A tryptophan, the only one in its chain, sits in a helix at the site considered here, which also takes in strands and loops. The target is a bacterial protein annotated as Bacteriocin-protection, YdeI or OmpD-Associated, possibly a single domain of it, and the binder is a 64-residue minibinder.

Target sequence: MSKKVTFDAVIIQHGNMNAGYVKFPYDVQELYGVKGQVKVKALIDGKVTYRGSLAKMATPFHVLGITQAIRKELGKELGDTIHIVLEQDKEPREVILPQEVIALFSKHPKAKAFFDKLSYTDRKEYIVWITSAKREETKQNRLNLLIEKLENGRKLNDK

Starting binder sequence: DDDLDELQEIVDSLTEEDLGNPEARIALIVFLQDFFNEPLDVDIDSDEEIRQLYRKYRSIFFGQ

Co-folded model of the target and the binder:
């Protein structure tokens, strides 16, 4: 079980955007043993569950983004104070595969084997590349290239 | 292994000029999807959608 922390924080506006964050008041390295980004789950105001990440800004502290959707669910606005109970989210980082990719991998076990060996980020880059296609023709072309690249042992951004 | 810190370093160094590179666009999208812990509905081939996403990132992380 990860260490659970409780704190109140003010939702800080990012510049002039309708975007908010809270400062994380603890040292992430000391608390969770990592220097950078850490996945967390939070219970906000005792009622809204939020799964996100503590990310390091260009400053020496980590932040948790409080999206407009979360603020709406809370009935809160930028500048308001929220109560946060937060712990590290240690569920394995999974890349959700579209059904088309699942079906394609069942037909191409060599490609699947290589894909499964990739890091989380490399796997997610491939999937984002597939799912970001707006046109069906583009998606189908990328699905074919996916198999070709994986069978040749390549990451998406390899030459 | 956890390569998210390396990804953030790459994304933090991006300029708008770098967004002409598809790999840079994907890195930005992957980082933000992980940060929000949800898919983003963004067209990687749309210069305008990518530019808006990048500016949202800069505002969130650098106050720009």
């Amino acid at each position: 079980m990860s260490k659970k922390v409780t704190f109140d924080a003010v939702i800080i506006q990012h510049g002039n955007m309708n975007a908010g964050y809270v400062k994380f008041p603890y040292d992430v390295q000391e608390l969770y043993g990592v220097k950078g980004q850490v996945k967390v789950k939070a219970l906000i105001d005792g009622k809204v569950t939020y799964r996100g990440s503590l990310a390091k800004m260009a400053t020496p502290f980590h932040v948790l983004g409080i999206t407009q959707a979360i603020r709406k669910e809370l009935g809160k606005e930028l500048g308001d104070t929220i109560h946060i109970v937060l712990e590290q989210d240690k569920e394995p980082r999974e890349v959700i595969l579209p059904q088309e990719v699942i079906a394609l991998f069942s037909k191409h076990p060599k490609a699947k084997a290589f894909f499964d060996k990739l890091s989380y980020t490399d796997r997610k880059e491939y999937i984002v590349w597939i799912t970001s296609a707006k046109r069906e023709e583009t998606k189908q072309n990328r699905l074919n290239l996916l198999i070709e690249k994986l069978e040749n042992g390549r990451k998406l951004n390899d030459k | 292994d956890d390569d998210l810190d390396e990804l953030q370093e790459i994304v933090d160094s991006l300029t708008e000029e770098d967004l002409g590179n598809p790999e840079a666009r994907i890195a930005l999208i992957v980082f933000l999807q992980d940060f929000f812990n949800e898919p983003l509905d963004v067209d990687i081939d749309s210069d305008e959608e990518i530019r808006q996403l990048y500016r949202k990132y800069r505002s969130i992380f650098f106050g720009q």

Every structure and effect described here comes from prediction, and no binding was measured. Edited residues belong to the binder, and the residues they touch belong to the target. Each variant is built on, and compared with, the best design so far.

The first variant has asparagine in place of Asp1, in a loop, and tyrosine in place of Phe61, in helix 4. The starting binder has no reliable placement on the target, so neither residue has a known partner. Predicted binding is reduced, and the placement stays uncertain.

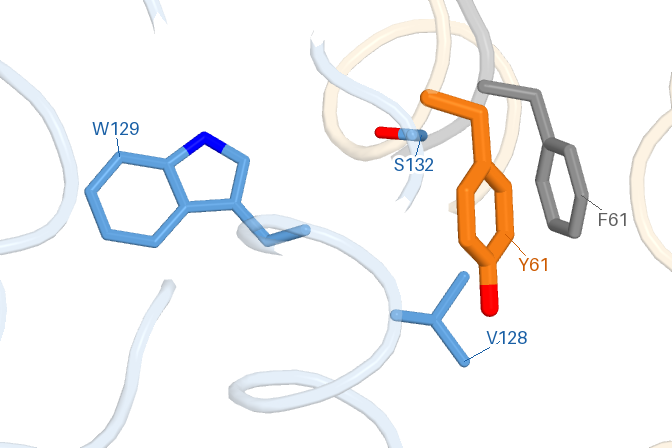
Tyrosine in place of Phe61 near target Val128, Trp129 and Ser132, with the designs superimposed, the old side chain gray, the new one orange and target residues blue. Only one of the repeated predictions is pictured each time, with dashes for its possible hydrogen bonds; a bond that most other predictions lack is treated as absent in the text.

The next has glutamate in place of both loop residues Asp43 and Asp45, with isoleucine in place of Phe62 in helix 4, none having defined contacts. The calculation disfavors the combination and offers no dependable interface to explain why.

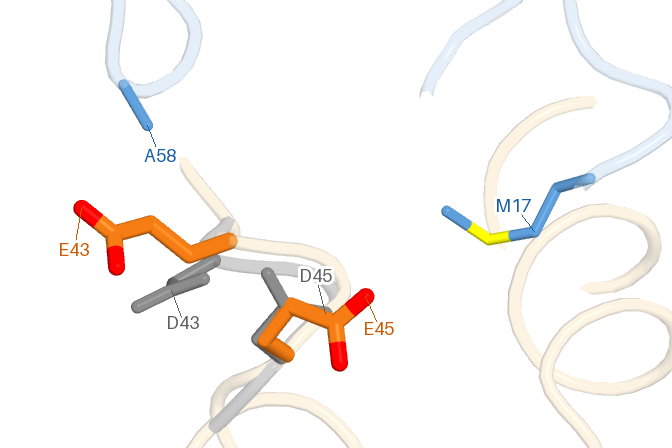
Glutamate in place of Asp43 and Asp45, with the designs superimposed, near target Met17 and Ala58.

Tyrosine in place of loop residue Ile44 comes with tryptophan in place of Ser59 in helix 4, again without known partners. Predicted binding is essentially unchanged, and the added aromatic surface does not settle the binder.

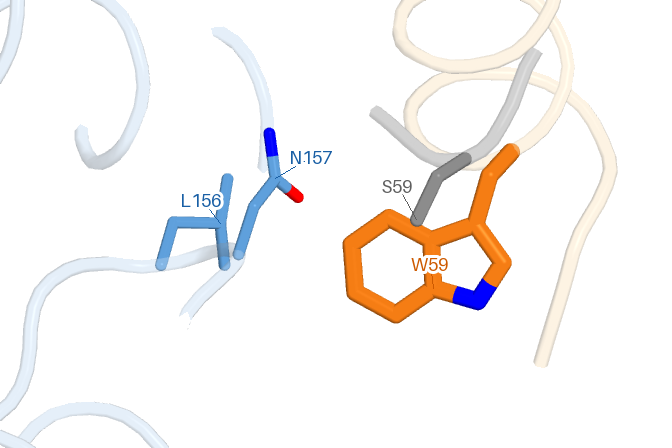
Tryptophan in place of Ser59, with the designs superimposed, near target Leu156 and Asn157.

Histidine in place of Glu23 removes a negative charge from helix 3, where no contact can yet be assigned. The predicted effect is about neutral, and the position of the binder remains unresolved.

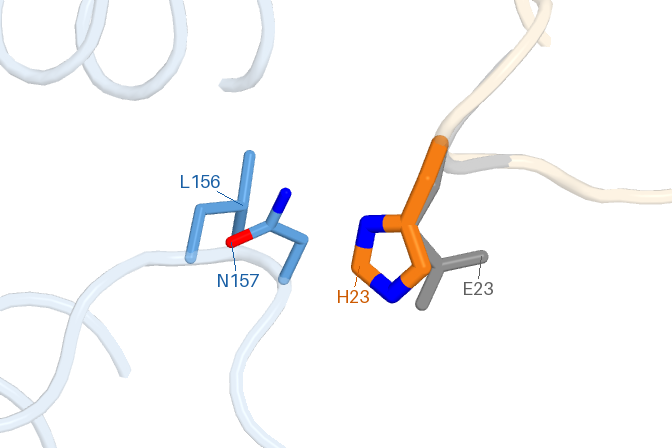
Histidine in place of Glu23, with target Leu156 and Asn157.

Glutamate in place of Asp34, also in helix 3 and without an assigned partner, lengthens the side chain and keeps its charge. The prediction hardly moves, which says little about this position while the complex is undefined.

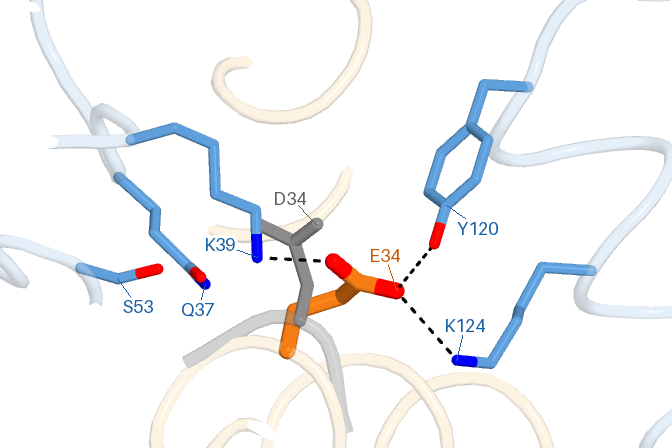
Glutamate in place of Asp34, with target Lys39, Tyr120 and Lys124.

Methionine in place of Asp34, with glutamate in place of Phe35, shifts the charge along this unplaced helix and removes a ring. The result is a predicted loss, with no trustworthy contacts to account for it.

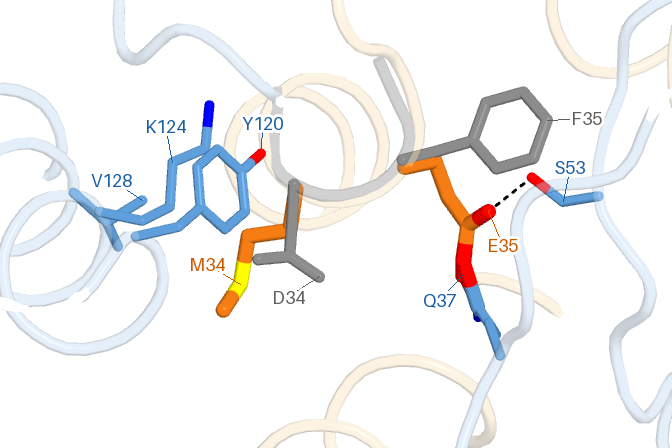
Methionine in place of Asp34 and glutamate in place of Phe35, with the designs superimposed, near target Ser53, Tyr120 and Lys124.

Phenylalanine in place of Lys56 alters a helix 4 residue with no established contact. Predicted binding is greatly improved, and this becomes the best design so far. The binder now has a well-defined position, with Phe56 against target loop residues Met17 and Ala19. Nonpolar packing may help, as may removing a positive charge that faces a lysine-rich target.

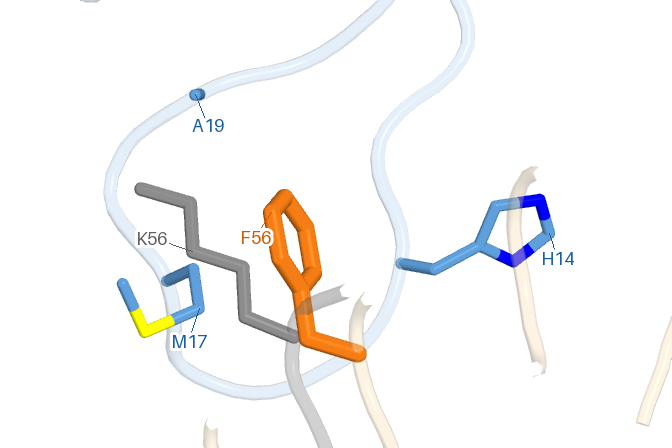
Phenylalanine in place of Lys56, with target His14, Met17 and Ala19.

Valine in place of Ile44 trims a loop side chain that rests on target Ser132. A large predicted loss follows, and the placement becomes uncertain again. The contacts do not explain so strong a response to one carbon atom.

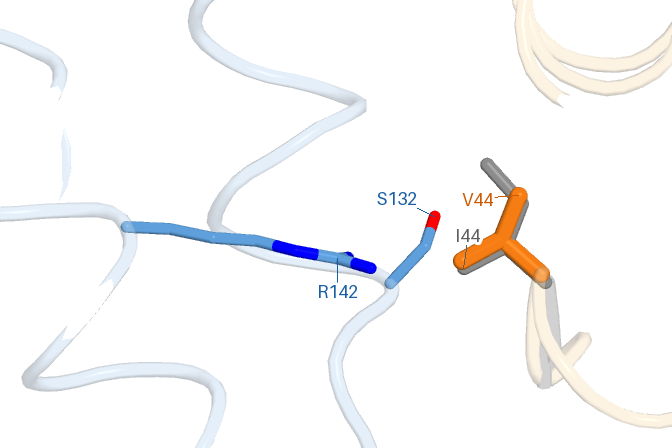
Valine in place of Ile44, with the designs superimposed, near target Ser132 and Arg142.

Serine in place of Phe62 removes a helix 4 ring that lies against target Ala58. The calculation strongly disfavors it and no longer places the binder reliably. A small polar group probably cannot supply the same nonpolar cover.

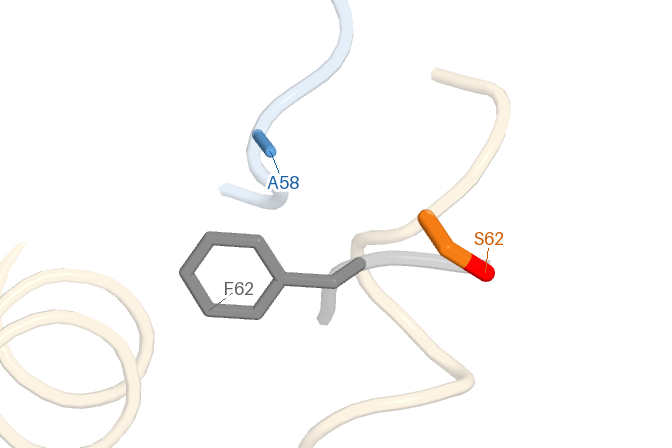
Serine in place of Phe62, with the designs superimposed, near target Ala58.

Valine in place of Phe35 is paired with glutamate in place of Asp45. Phe35 lies across target strand residues Ser53, Ala55, Val63, Leu64 and Gly65, while Asp45 only grazes Arg142. Predicted binding is sharply reduced, leaving no defined complex. Losing the broad ring is the likelier cause, though the edits are not separated.

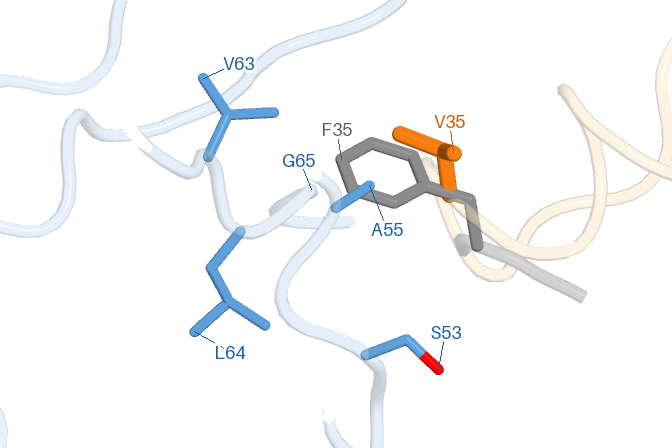
Valine in place of Phe35, with target Ser53, Ala55, Val63, Leu64 and Gly65.

Another variant has glutamate in place of Asp5, glutamine in place of Ile60 and valine in place of Phe61. Asp5, in helix 1, touches target Gly36 and hydrogen-bonds to the Gln37 backbone. Ile60 meets Tyr21, and Phe61 covers Ala55, Lys56 and Val63 while its backbone bonds to that of Ala58. The predicted effect is strongly negative, and the placement is lost. Weaker nonpolar packing by helix 4 is a plausible contributor.

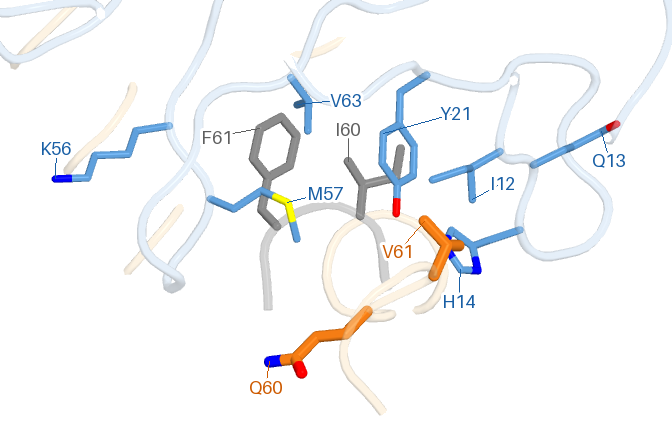
Glutamine in place of Ile60 and valine in place of Phe61, with the designs superimposed, near target Tyr21, Lys56 and Val63.

Glutamate in place of Gln33, a helix 3 residue that brushes target Lys124 and Val128, is combined with valine in place of Ile44, beside Ser132. Predicted binding is improved, and both edits are carried forward. Glu33 forms a salt bridge with Lys124, Val44 keeps its packing and adds a backbone hydrogen bond with Ser132, and binder Asn37 reaches Arg51. Since the valine alone was strongly disfavored, the new charge pair probably makes the difference.

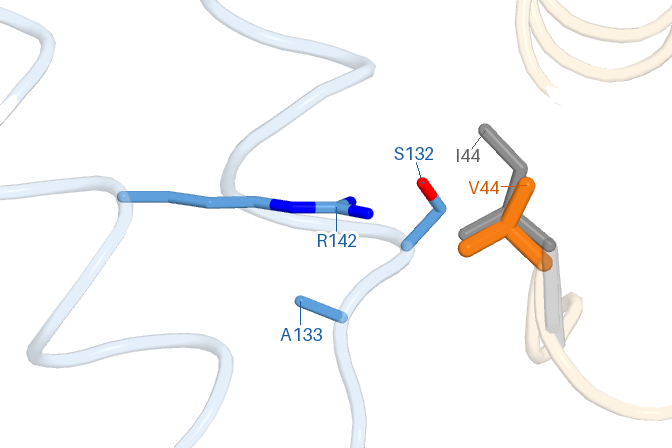
Valine in place of Ile44, with target Ser132, Ala133 and Arg142.

Asparagine in place of Val30 and tryptophan in place of Phe31, both in helix 3, accompany isoleucine in place of Val44. Val30 sits against target Lys124, Glu125 and Val128, Phe31 against Gln37, and Val44 against Ser132. The set is disfavored by the calculation. Asn30 bonds to the Thr121 backbone but leaves Glu125 and Val128, Trp31 moves to Ala55, and Ile44 lacks the backbone bond to Ser132. The new polar contacts may not repay these losses.

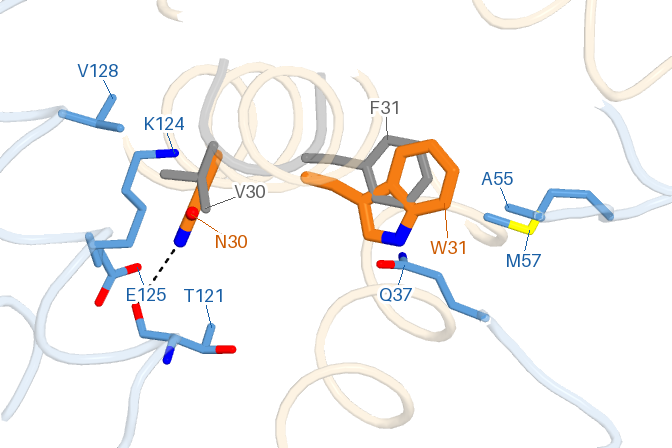
Asparagine in place of Val30 and tryptophan in place of Phe31, with target Gln37, Ala55, Thr121 and Val128.

Histidine in place of Val42, a loop residue in faint contact with target Ser132 and Lys134, comes with tyrosine in place of Ile60, beside Tyr21. The predicted loss is large, and the binder cannot be placed with confidence. Either bulkier side chain might crowd the interface.

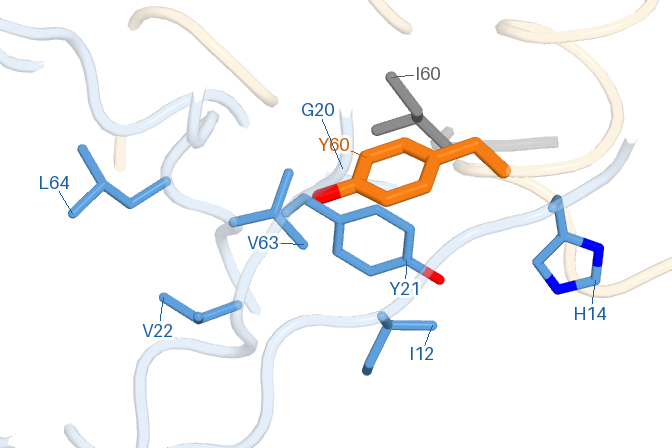
Tyrosine in place of Ile60, with the designs superimposed, near target His14, Tyr21 and Val63.

Leucine in place of Ile29, tyrosine in place of Asp43 and methionine in place of Phe56 alter residues touching target Val128, Lys134 and the Met17–Ala19 loop, respectively. Predicted binding is greatly reduced. Leu29 still meets Val128, Tyr43 lies on Ala133 and Lys134, and Met56 contacts His14 and Met17. Losing an acid beside Lys134 may matter, as may the disappearance of the salt bridge from binder Glu33 to Lys124.

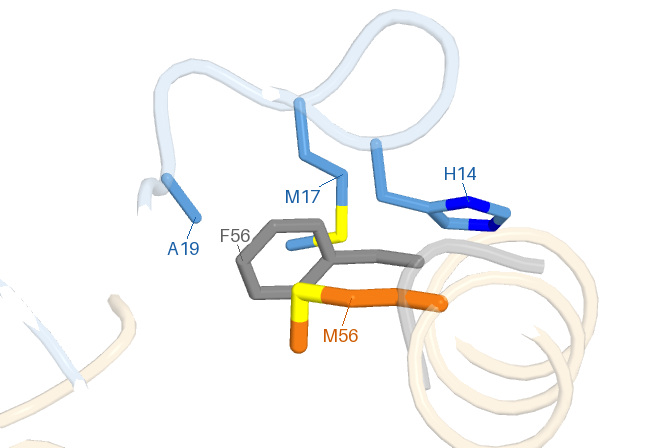
Methionine in place of Phe56, with target His14, Met17 and Ala19.

Leucine in place of Pro22 in helix 3 joins serine in place of Arg55 and aspartate in place of Phe56 in helix 4. Of the old residues, only Phe56 has steady partners, target Met17 and Ala19. The calculation favors this variant, which becomes the best design so far. Leu22 grazes Trp129 and Arg142, Ser55 has no lasting contact, and Asp56 packs against Met17 and bonds to its backbone. Helix 1 gains contacts with Thr121 and Met57 while leaving Gly36 and the Gln37 backbone. A ring at position 56 is thus dispensable here, and the more negative charge may help, but no edit can be credited alone.

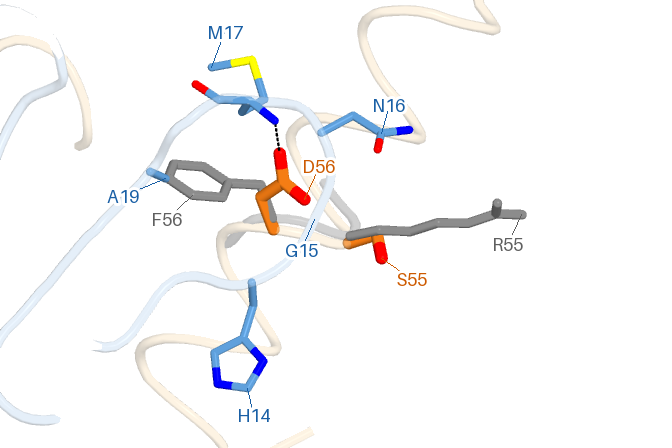
Serine in place of Arg55 and aspartate in place of Phe56, with target His14, Asn16, Met17 and Ala19.

Asparagine in place of Leu4, serine in place of Phe35 and threonine in place of Ser59 come next. Leu4 packs against target Tyr120 and Thr121, Phe35 covers the strand patch around Val63, and Ser59 touches His14. The predicted effect is negative. Asn4 and Ser35 both turn to hydrogen-bond with Gln37, and Thr59 has no steady partner. These bonds seem a poor exchange for the nonpolar packing.

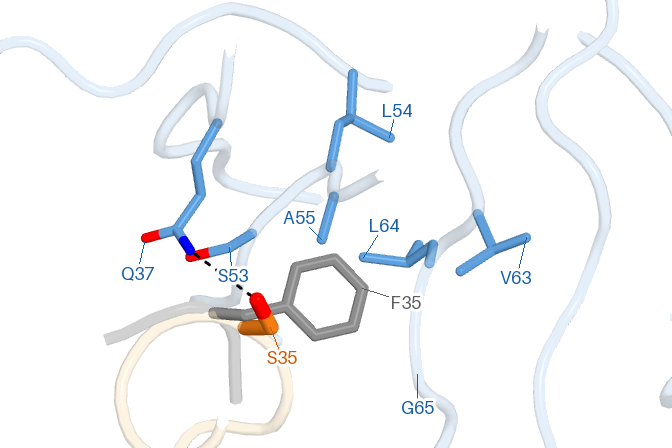
Serine in place of Phe35, with target Gln37, Ser53, Ala55 and Val63.

Glutamine in place of Phe36 is combined with threonine in place of Asp56. Phe36, in helix 3, packs against target Ala19, Gly65 and Thr67 and bonds through its backbone to Tyr50, while Asp56 engages Met17. A large predicted loss results. Gln36 only skims Tyr50 and Thr67, Thr56 touches Met17 without the hydrogen bond, and several contacts with Met57 vanish. Either edit could be responsible.

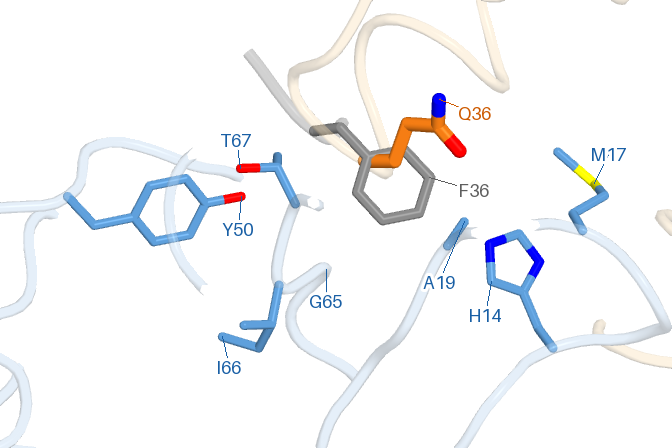
Glutamine in place of Phe36, with target Ala19, Tyr50, Gly65 and Thr67.

Tryptophan in place of Asp34 replaces a residue that forms salt bridges with target Lys39 and Arg93 and a hydrogen bond with Tyr120. Predicted binding is reduced. Trp34 packs against all of these, as well as Gln37 and Ser53, and retains the backbone hydrogen bonds, but the charge pairs and the bond to Tyr120 are gone. This basic patch appears to prefer a carboxylate to extra bulk.

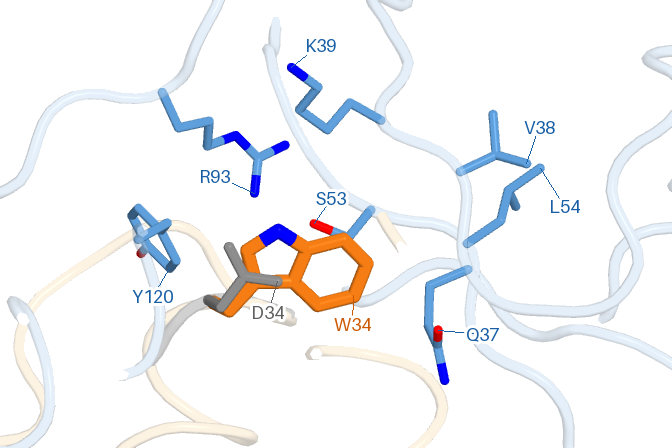
Tryptophan in place of Asp34, with target Lys39, Ser53, Arg93 and Tyr120.

The best design overall has leucine in place of Pro22, glutamate in place of Gln33, valine in place of Ile44, serine in place of Arg55 and aspartate in place of Lys56. Its interface is confidently modelled, and its predicted binding is greatly improved over the start.

Final binder sequence: DDDLDELQEIVDSLTEEDLGNLEARIALIVFLEDFFNEPLDVDVDSDEEIRQLYSDYRSIFFGQ

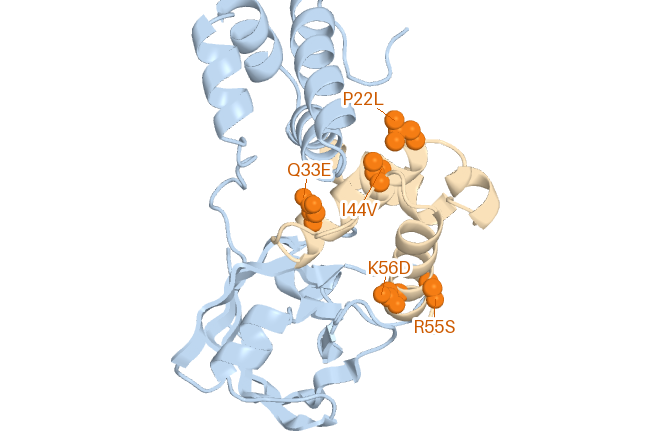
The whole final complex, with the target pale blue, the binder pale orange and side chains that differ from the start as orange spheres.

The predictions favor a binder that combines aromatic packing with well-placed acids. Binder Phe35 and Phe36 cover the target strands around Val63 and Gly65, while Phe61 and Phe62 lie against the Met57–Ala58 loop. Aliphatic Ile60 meets Tyr21, and Ile26, Ile29 and Val30 line the target helix bearing Val128 and Trp129. Binder Asp34 pairs with Lys39 and Arg93, Glu33 with Lys124, Asp41 with Lys134, and Asp45 with Arg142. At position 56, both phenylalanine and aspartate appear in favored designs, whereas the design with lysine is never reliably placed.

The calculation disfavors trading the interface phenylalanines for smaller or polar residues, although only Phe62 is tested alone, and it disfavors replacing the charge of Asp34 with a large ring. Position 44 calls for caution, since valine there is favored only alongside Glu33.